Designing a minibinder against large ribosomal subunit protein uL22

The target, large ribosomal subunit protein uL22, had this sequence: METKAKLKYARISPRKVRRVTDVIKGKKAGDAMINLEFLPHRGSKIVAKILKSAMANAEQKKVADPESMKVSGVFVDQGPTMKRMKPRAMGRADTIRKRSSHITVILEE

The starting binder had this sequence: KKFIIKILKIIKKIIKKILSRLVDEIIDLEDRHGGGSGEESKRLREKIKRLFYIARQLTRLIKKLEAA

In silico complex, binder last:
Amino acid sequence: METKAKLKYARISPRKVRRVTDVIKGKKAGDAMINLEFLPHRGSKIVAKILKSAMANAEQKKVADPESMKVSGVFVDQGPTMKRMKPRAMGRADTIRKRSSHITVILEE
Amino acid sequence: KKFIIKILKIIKKIIKKILSRLVDEIIDLEDRHGGGSGEESKRLREKIKRLFYIARQLTRLIKKLEAA
């Protein structure tokens, strides 16, 4: 049995999300949720919501214990990057990049 | 039992602060070294792994005591 959840257009860079994937990949969903609780990063909160959704999807498919499912895959794809310019004197502008991510979490019995 | 639960929750908060700091340190170290191939990175990763294990055991213990 395999279940998944995906969040598109997460307002976080893929690099920041990938740094928290190591604390969940290969672990039981329940263990992964606890690990994410102990990280105050915004990426951890986003991933925890997605993991929770994947567990809820498993409950809808009548998996008896979604917390015992293993996190078999965590995929982070680059989403759109917005460029924003801040006007400066002498015609110069600073570029501000707003990166986004598409995040997929897969649970497997 | 209530006093023990309070102490354990304080310890949980302390571990949470330590883990947050260590994860930030390993992220910064890996950014400087392109993947953290040194002995310092390895030792830090093992410390983080042990603390997550303790954190999980502590969380489960608190939950068990609250249910009893």

Every structure and outcome here was predicted by computation, not measured in an assay.

The first candidate made four substitutions in the binder's first helix: Ile15→Val, Lys16→Tyr, Glu30→Asp and Asp31→Pro. The starting design had no reliable placement on the target, so the old residues had no assignable contacts. Predicted binding was weaker. The candidate could not be placed either, leaving no contacts to explain the result, and the starting design remained the incumbent.

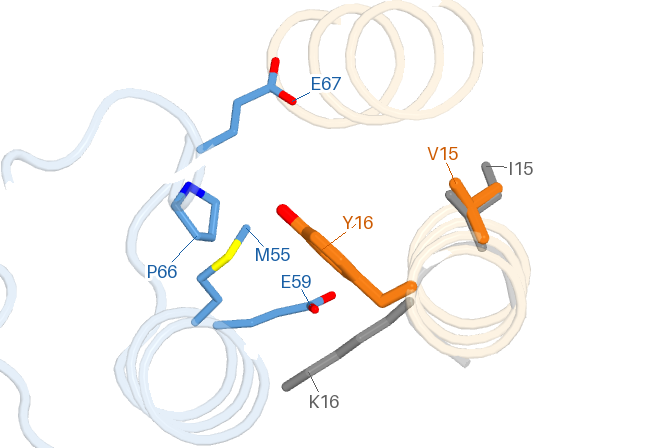
Lys16→Tyr and Ile15→Val near target Met55, Glu59, Pro66 and Glu67, with the old binder laid onto the new pose; old side chains are gray, new ones orange and target residues blue. The close-ups each come from a single predicted structure, whose polar contacts are dashed; the discussion ignores those that don't recur across predictions.

Thr59→Trp changed a residue in the binder's second helix, again one with no known partner. The modelled interaction got stronger, and this candidate became the incumbent. The binder now had a defined pose, with Trp59 lying against target Ile34 and Phe38 and hydrogen bonding to target Glu37. Tryptophan probably supplied an anchor, since its broad ring can cover hydrophobic side chains while its NH donates a hydrogen bond.

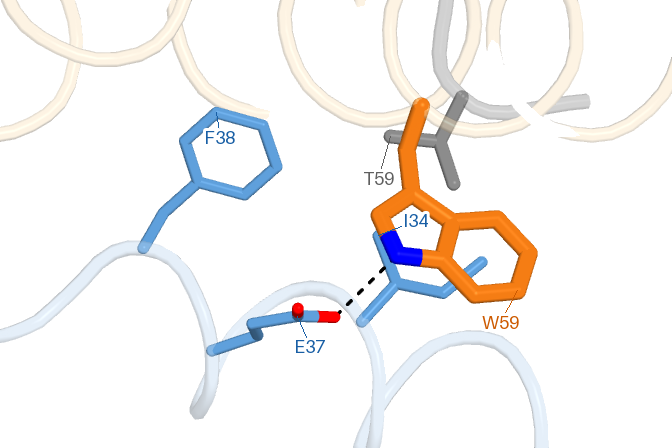
Thr59→Trp with target Ile34, Glu37 and Phe38.

Arg56→Met and Arg60→Trp replaced two neighbors on the second helix, both salt-bridged to target Asp31. Binder Arg56 also rested against target Asp31 and Ile34 and hydrogen bonded to target Asn35. Computed binding went down sharply, and the pose became uncertain. Removing both positive charges beside the aspartate was a plausible cause, though neither substitution was tested alone.

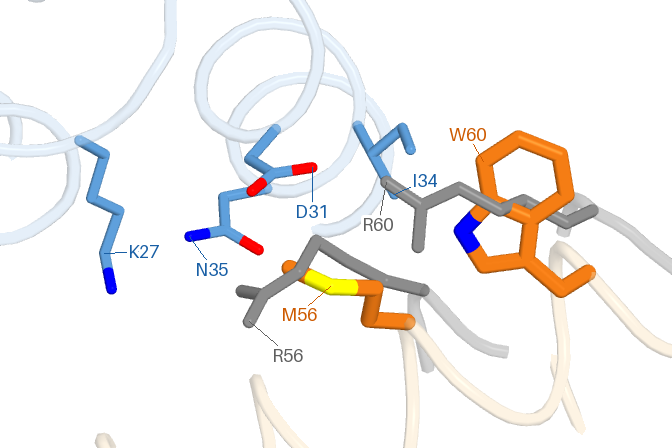
Arg56→Met and Arg60→Trp with target Lys27, Asp31, Ile34 and Asn35.

A more conservative pair was Val23→Leu and Arg56→Lys. Binder Val23 only grazed target Arg19 and Leu39, whereas Arg56 engaged target Asp31, Ile34 and Asn35. The calculation strongly disfavored the pair and gave no dependable pose. Lysine kept the charge but may have lacked arginine's hydrogen-bonding geometry, or the larger leucine may have fitted poorly.

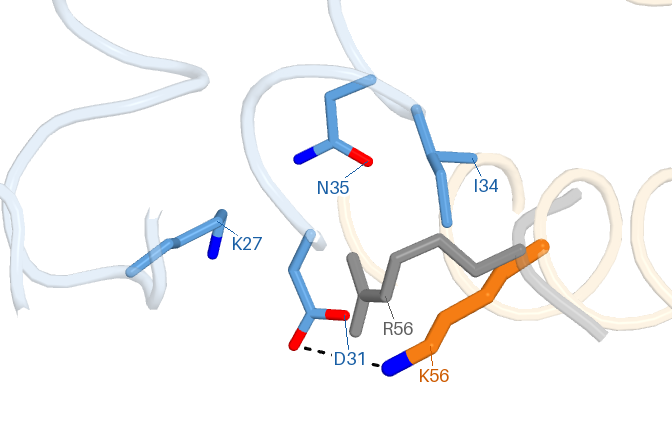
Arg56→Lys with target Lys27, Asp31, Ile34 and Asn35.

Arg56→His altered the same arginine, with its packing, salt bridge and hydrogen bond, on its own. Predicted binding was essentially unchanged, and the incumbent stayed. Histidine lost the salt bridge but still met target Asp31 and Ile34 and hydrogen bonded to Asn35. Elsewhere, binder Lys12 gained packing against target Glu37, and binder Leu19 lost contact with target Phe38. A flat, polar side chain apparently could serve at position 56 without the salt bridge.

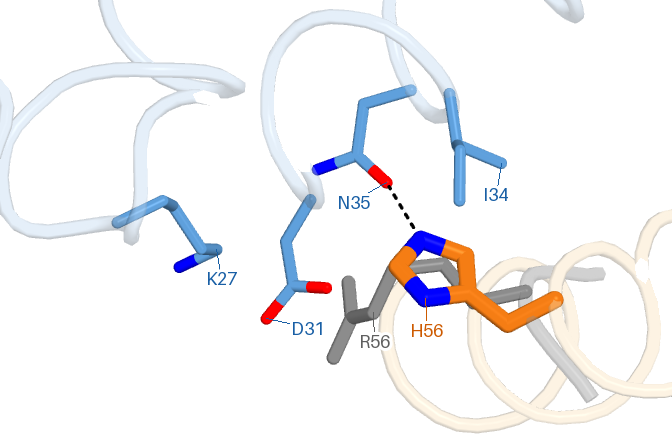
Arg56→His with target Lys27, Asp31, Ile34 and Asn35.

Phe52→Thr and Trp59→Gly removed two aromatic rings from the second helix. Binder Phe52 had lain against target Val23, Asn35 and Leu39, and Trp59 against target Ile34, Glu37 and Phe38. The pair was predicted to impair binding severely, and no clear pose survived. Losing the tryptophan that first established the pose could have sufficed, so the cost of losing Phe52 remained unknown.

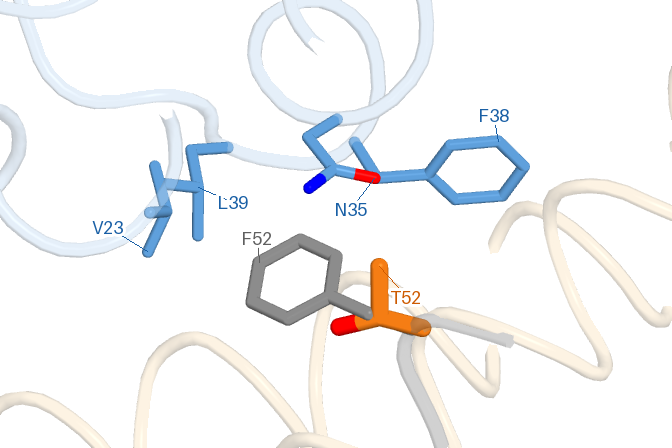
Phe52→Thr with target Val23, Asn35, Phe38 and Leu39, the variant laid onto the earlier design's pose.

In the first helix, Asp24→Ala replaced a residue that formed a salt bridge with target Arg19 and a hydrogen bond with target His41. The modelled interaction got weaker. Alanine made no lasting contact, and binder Trp59 lost its hydrogen bond to target Glu37. New salt bridges from binder Lys16 and Glu30 to target Glu37 and Arg19, respectively, and firmer packing of binder Val23 on target Leu39 evidently did not compensate.

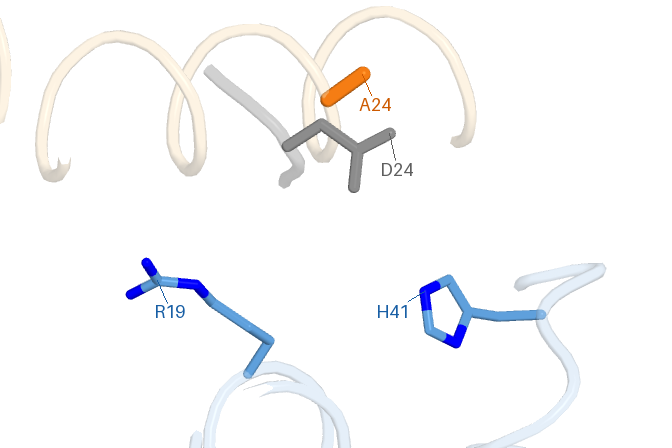
Asp24→Ala with target Arg19 and His41.

The next candidate combined Ile15→Val, Leu19→Ile, Asp28→Asn and Arg56→Ser. Binder Ile15 and Leu19 both leaned on target Phe38, Asp28 brushed target Arg15, and Arg56 sat at the target's Asp31, Ile34 and Asn35. Predicted binding was much weaker, with no settled placement. Serine was probably too short to replace arginine's contacts, although reshaping the surface around Phe38 could also have contributed.

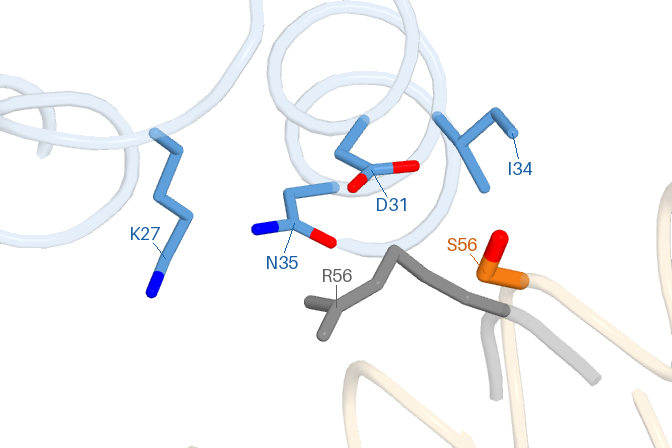
Arg56→Ser with target Lys27, Asp31, Ile34 and Asn35.

Val23→Arg, Phe52→Met, Arg56→Thr and Arg60→Ser were then made together. They affected the binder's light contact with target Arg19 and Leu39, its aromatic packing on target Val23, Asn35 and Leu39, and both salt bridges to target Asp31. Computed binding fell steeply and the pose was lost. Besides giving up those contacts, the candidate may have suffered repulsion between the new arginine and target Arg19.

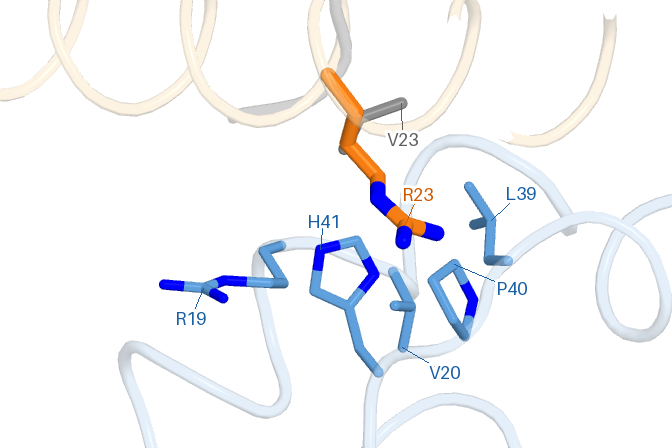
Val23→Arg with target Arg19, Val20, Leu39, Pro40 and His41, the variant laid onto the earlier design's pose.

Another set comprised Lys16→Asn, Val23→Thr, Phe52→Trp and Arg56→Ile. Binder Lys16 had touched target Phe38, binder Val23 and Phe52 had flanked target Leu39, and Arg56 had bonded to target Asp31 and Asn35. This set was heavily disfavored by the calculation and could not be placed reliably. Isoleucine cannot form arginine's polar bonds, and tryptophan may have been too bulky, but the effects were inseparable.

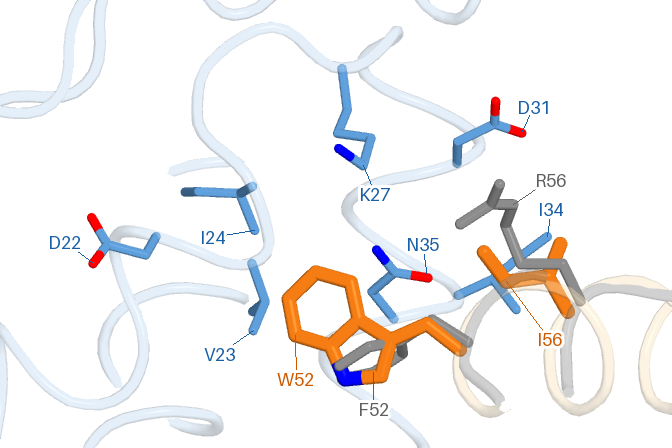
Phe52→Trp and Arg56→Ile with target Asp22, Val23, Ile24, Lys27, Asp31, Ile34 and Asn35, the variant laid onto the earlier design's pose.

Asp24→Ala returned alongside Ile27→Leu, Asp31→His and Ala55→Gly. Binder Asp24 had bonded to target Arg19 and His41, Ile27 had rested on Arg19, binder Asp31 had paired with target Arg15, and Ala55 had met target Phe38. Computed binding went down. Leu27 kept its packing, but Ala24 had no stable partner, and His31 and Gly55 only skimmed theirs. Binder Phe52 gained contact with Phe38, while Trp59 lost its hydrogen bond. Ala24 had been unfavorable alone and might have accounted for the decline.

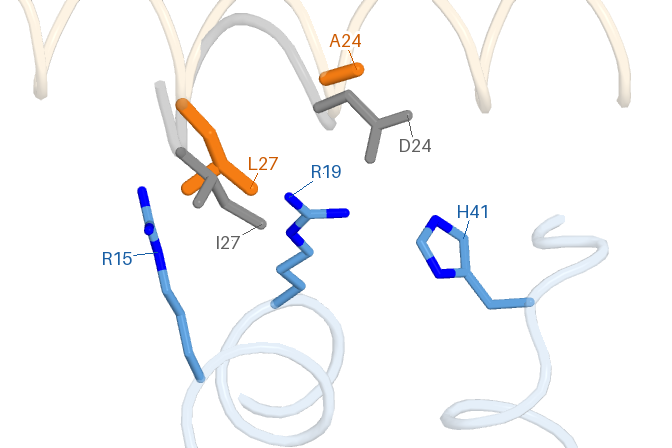
Ile27→Leu and Asp24→Ala with target Arg15, Arg19 and His41.

Lys12→Trp, Leu19→Trp, Ser20→Val and Val23→Glu ran along the first helix. Binder Lys12 had formed a salt bridge with target Glu37 and, like Leu19, had contacted target Phe38. Ser20 had adjoined target Pro40, and binder Val23 had skirted target Arg19 and Leu39. The modelled interaction got far weaker, leaving no trustworthy pose. Two tryptophans may have crowded Phe38, and a charge beside Leu39 may also have been costly.

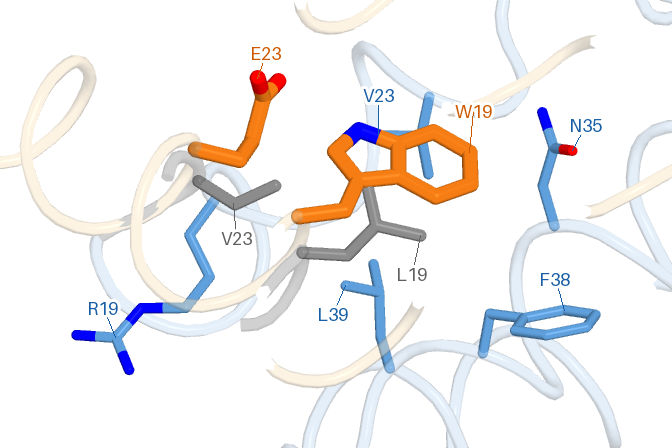
Val23→Glu and Leu19→Trp with target Arg19, Val23, Asn35, Phe38 and Leu39, the variant laid onto the earlier design's pose.

Ile15→Ala and Asp31→Met changed the binder's packing on target Phe38 and its salt bridge to target Arg15. They were predicted to impair binding. Ala15 still reached Phe38, and Met31 lay against Arg15 without pairing charges. Binder Lys12 and Lys16 gained contacts with target Glu37, including a salt bridge from Lys16, while Trp59 lost its hydrogen bond there. The smaller hydrophobic side chain or the missing acid could have explained the loss.

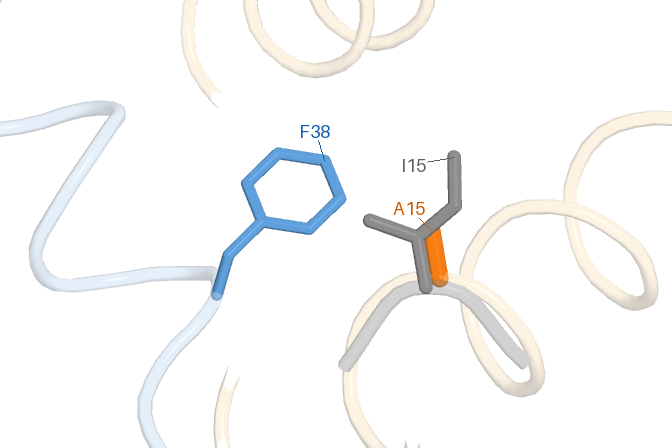
Ile15→Ala with target Phe38.

Ala55→Pro was tested alone, at the second-helix position that touched target Phe38. Predicted binding dropped greatly, and the pose became indeterminate. Proline lacks the backbone NH needed for helical hydrogen bonding, so it probably distorted the helix carrying binder Phe52, Arg56 and Trp59.

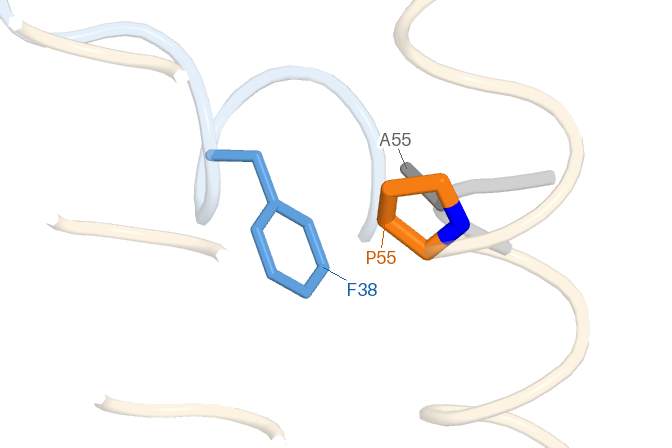
Ala55→Pro with target Phe38.

Ile26→Lys and Lys49→Glu changed one residue on each helix, neither in steady contact with the target. Computed binding went up, and the candidate became the incumbent, retaining Trp59. Binder Lys26 formed a salt bridge with target Asp22, and binder Glu49 formed one with target Lys27, although binder Asp24 lost its bridge to target Arg19. Matching previously unused target charges likely helped, but the credit could not be divided between the substitutions.

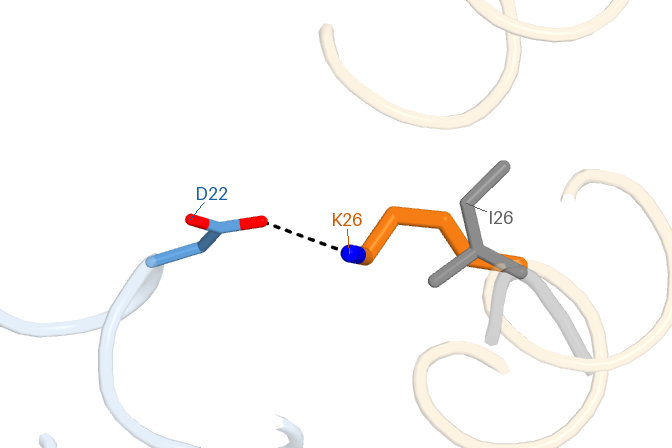
Ile26→Lys with target Asp22.

Lys26→Glu and Ala55→Val altered the binder's new salt bridge to target Asp22 and its small contact with target Phe38. The calculation disfavored them by a wide margin and found no convincing pose. Glutamate would be expected to repel Asp22, while branched valine might have crowded Phe38 or strained the helix.

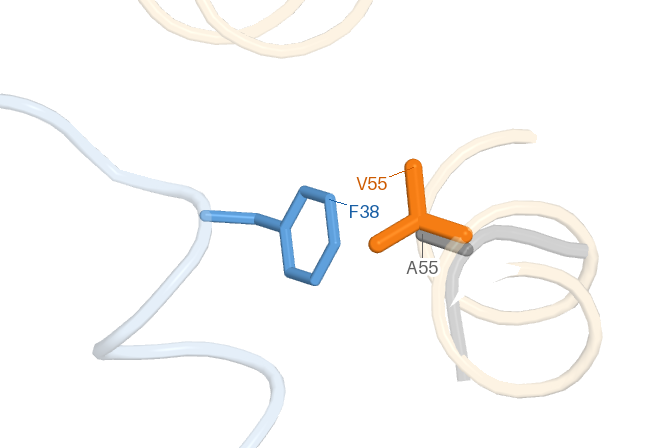
Ala55→Val with target Phe38.

Glu49→Asp shortened the binder's partner for target Lys27, while Arg56→Leu replaced its link to target Asp31, Ile34 and Asn35. Predicted binding was far weaker, and the placement was again unresolved. Aspartate may have fallen short of Lys27, and leucine, unlike the tolerated histidine, offered Asn35 no side-chain hydrogen bond.

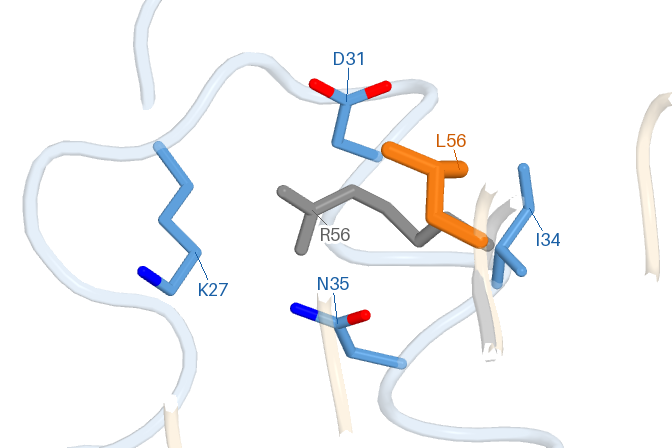
Arg56→Leu with target Lys27, Asp31, Ile34 and Asn35.

Lys1→His, Lys6→Arg and Ile7→Gln, at positions near the binder's N-terminus with no persistent target contact, were combined with Ala55→Gly beside target Phe38. The combination was predicted to improve binding and became the incumbent. The N-terminal residues still had no stable partners, and Gly55 touched Phe38 only lightly. These contacts did not explain the gain, and glycine had also appeared in an unfavorable candidate.

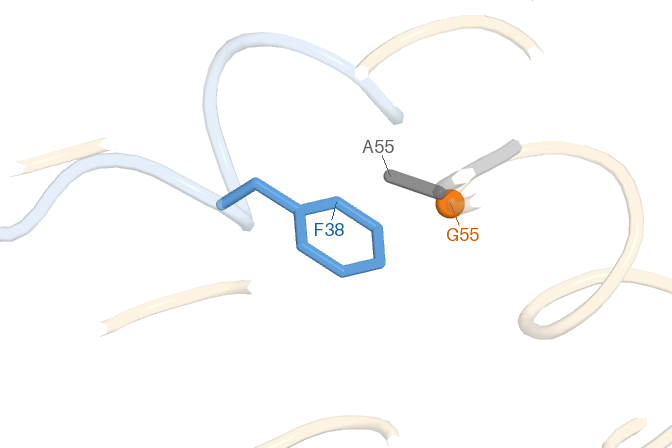
Ala55→Gly with target Phe38.

Val23→Ala was paired with Lys63→Arg. In this incumbent, binder Val23 nestled against target Leu39 and His41, while Lys63 had no regular partner. The modelled interaction got weaker, so the incumbent was kept. Ala23 scarcely reached either target residue and Arg63 gained no steady contact, making lost packing the likelier cause.

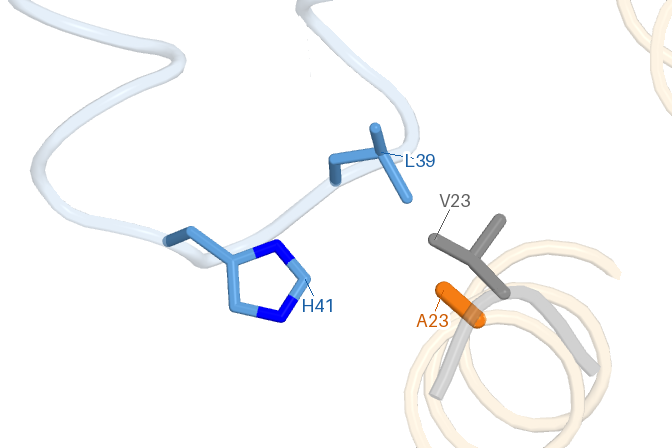
Val23→Ala with target Leu39 and His41.

The best design overall therefore carried Lys1→His, Lys6→Arg, Ile7→Gln, Ile26→Lys, Lys49→Glu, Ala55→Gly and Thr59→Trp. It had a confidently modelled interface and far stronger predicted binding than the start.

Its sequence was: HKFIIRQLKIIKKIIKKILSRLVDEKIDLEDRHGGGSGEESKRLREKIERLFYIGRQLWRLIKKLEAA

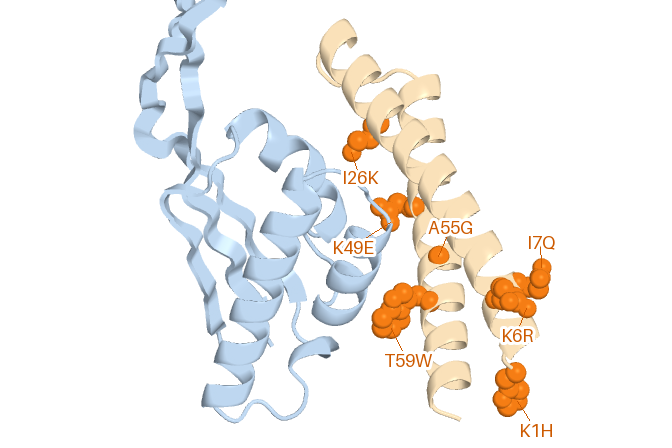
The whole final complex, with the target pale blue, the binder pale orange and side chains that differ from the start as orange spheres.

The predictions favored a binder that covered the target's hydrophobic Ile34, Phe38 and Leu39. The best-supported choice was tryptophan at binder position 59, spanning Ile34 and Phe38 and hydrogen bonding to target Glu37. Binder Ile15, Leu19 and the stems of Lys12 and Lys16 surrounded Phe38, while binder Phe52 and Val23 covered Leu39. Position 55 accommodated a small alanine or glycine, and position 56 suited arginine or histidine, both able to pack on Ile34 and bond to target Asn35.

Around this core, the calculation favored complementary polar groups: binder Lys12, Lys26 and Arg60 opposite target Glu37, Asp22 and Asp31, respectively, binder Asp31 and Glu49 opposite target Arg15 and Lys27, and binder Asp24 at target His41. The clearest things to avoid were proline at binder position 55 and alanine at 24. Evidence from combined substitutions also argued against an acid at 26, a shorter side chain at 23, aliphatic or small residues at 56, and stripping the aromatic rings from 52 and 59.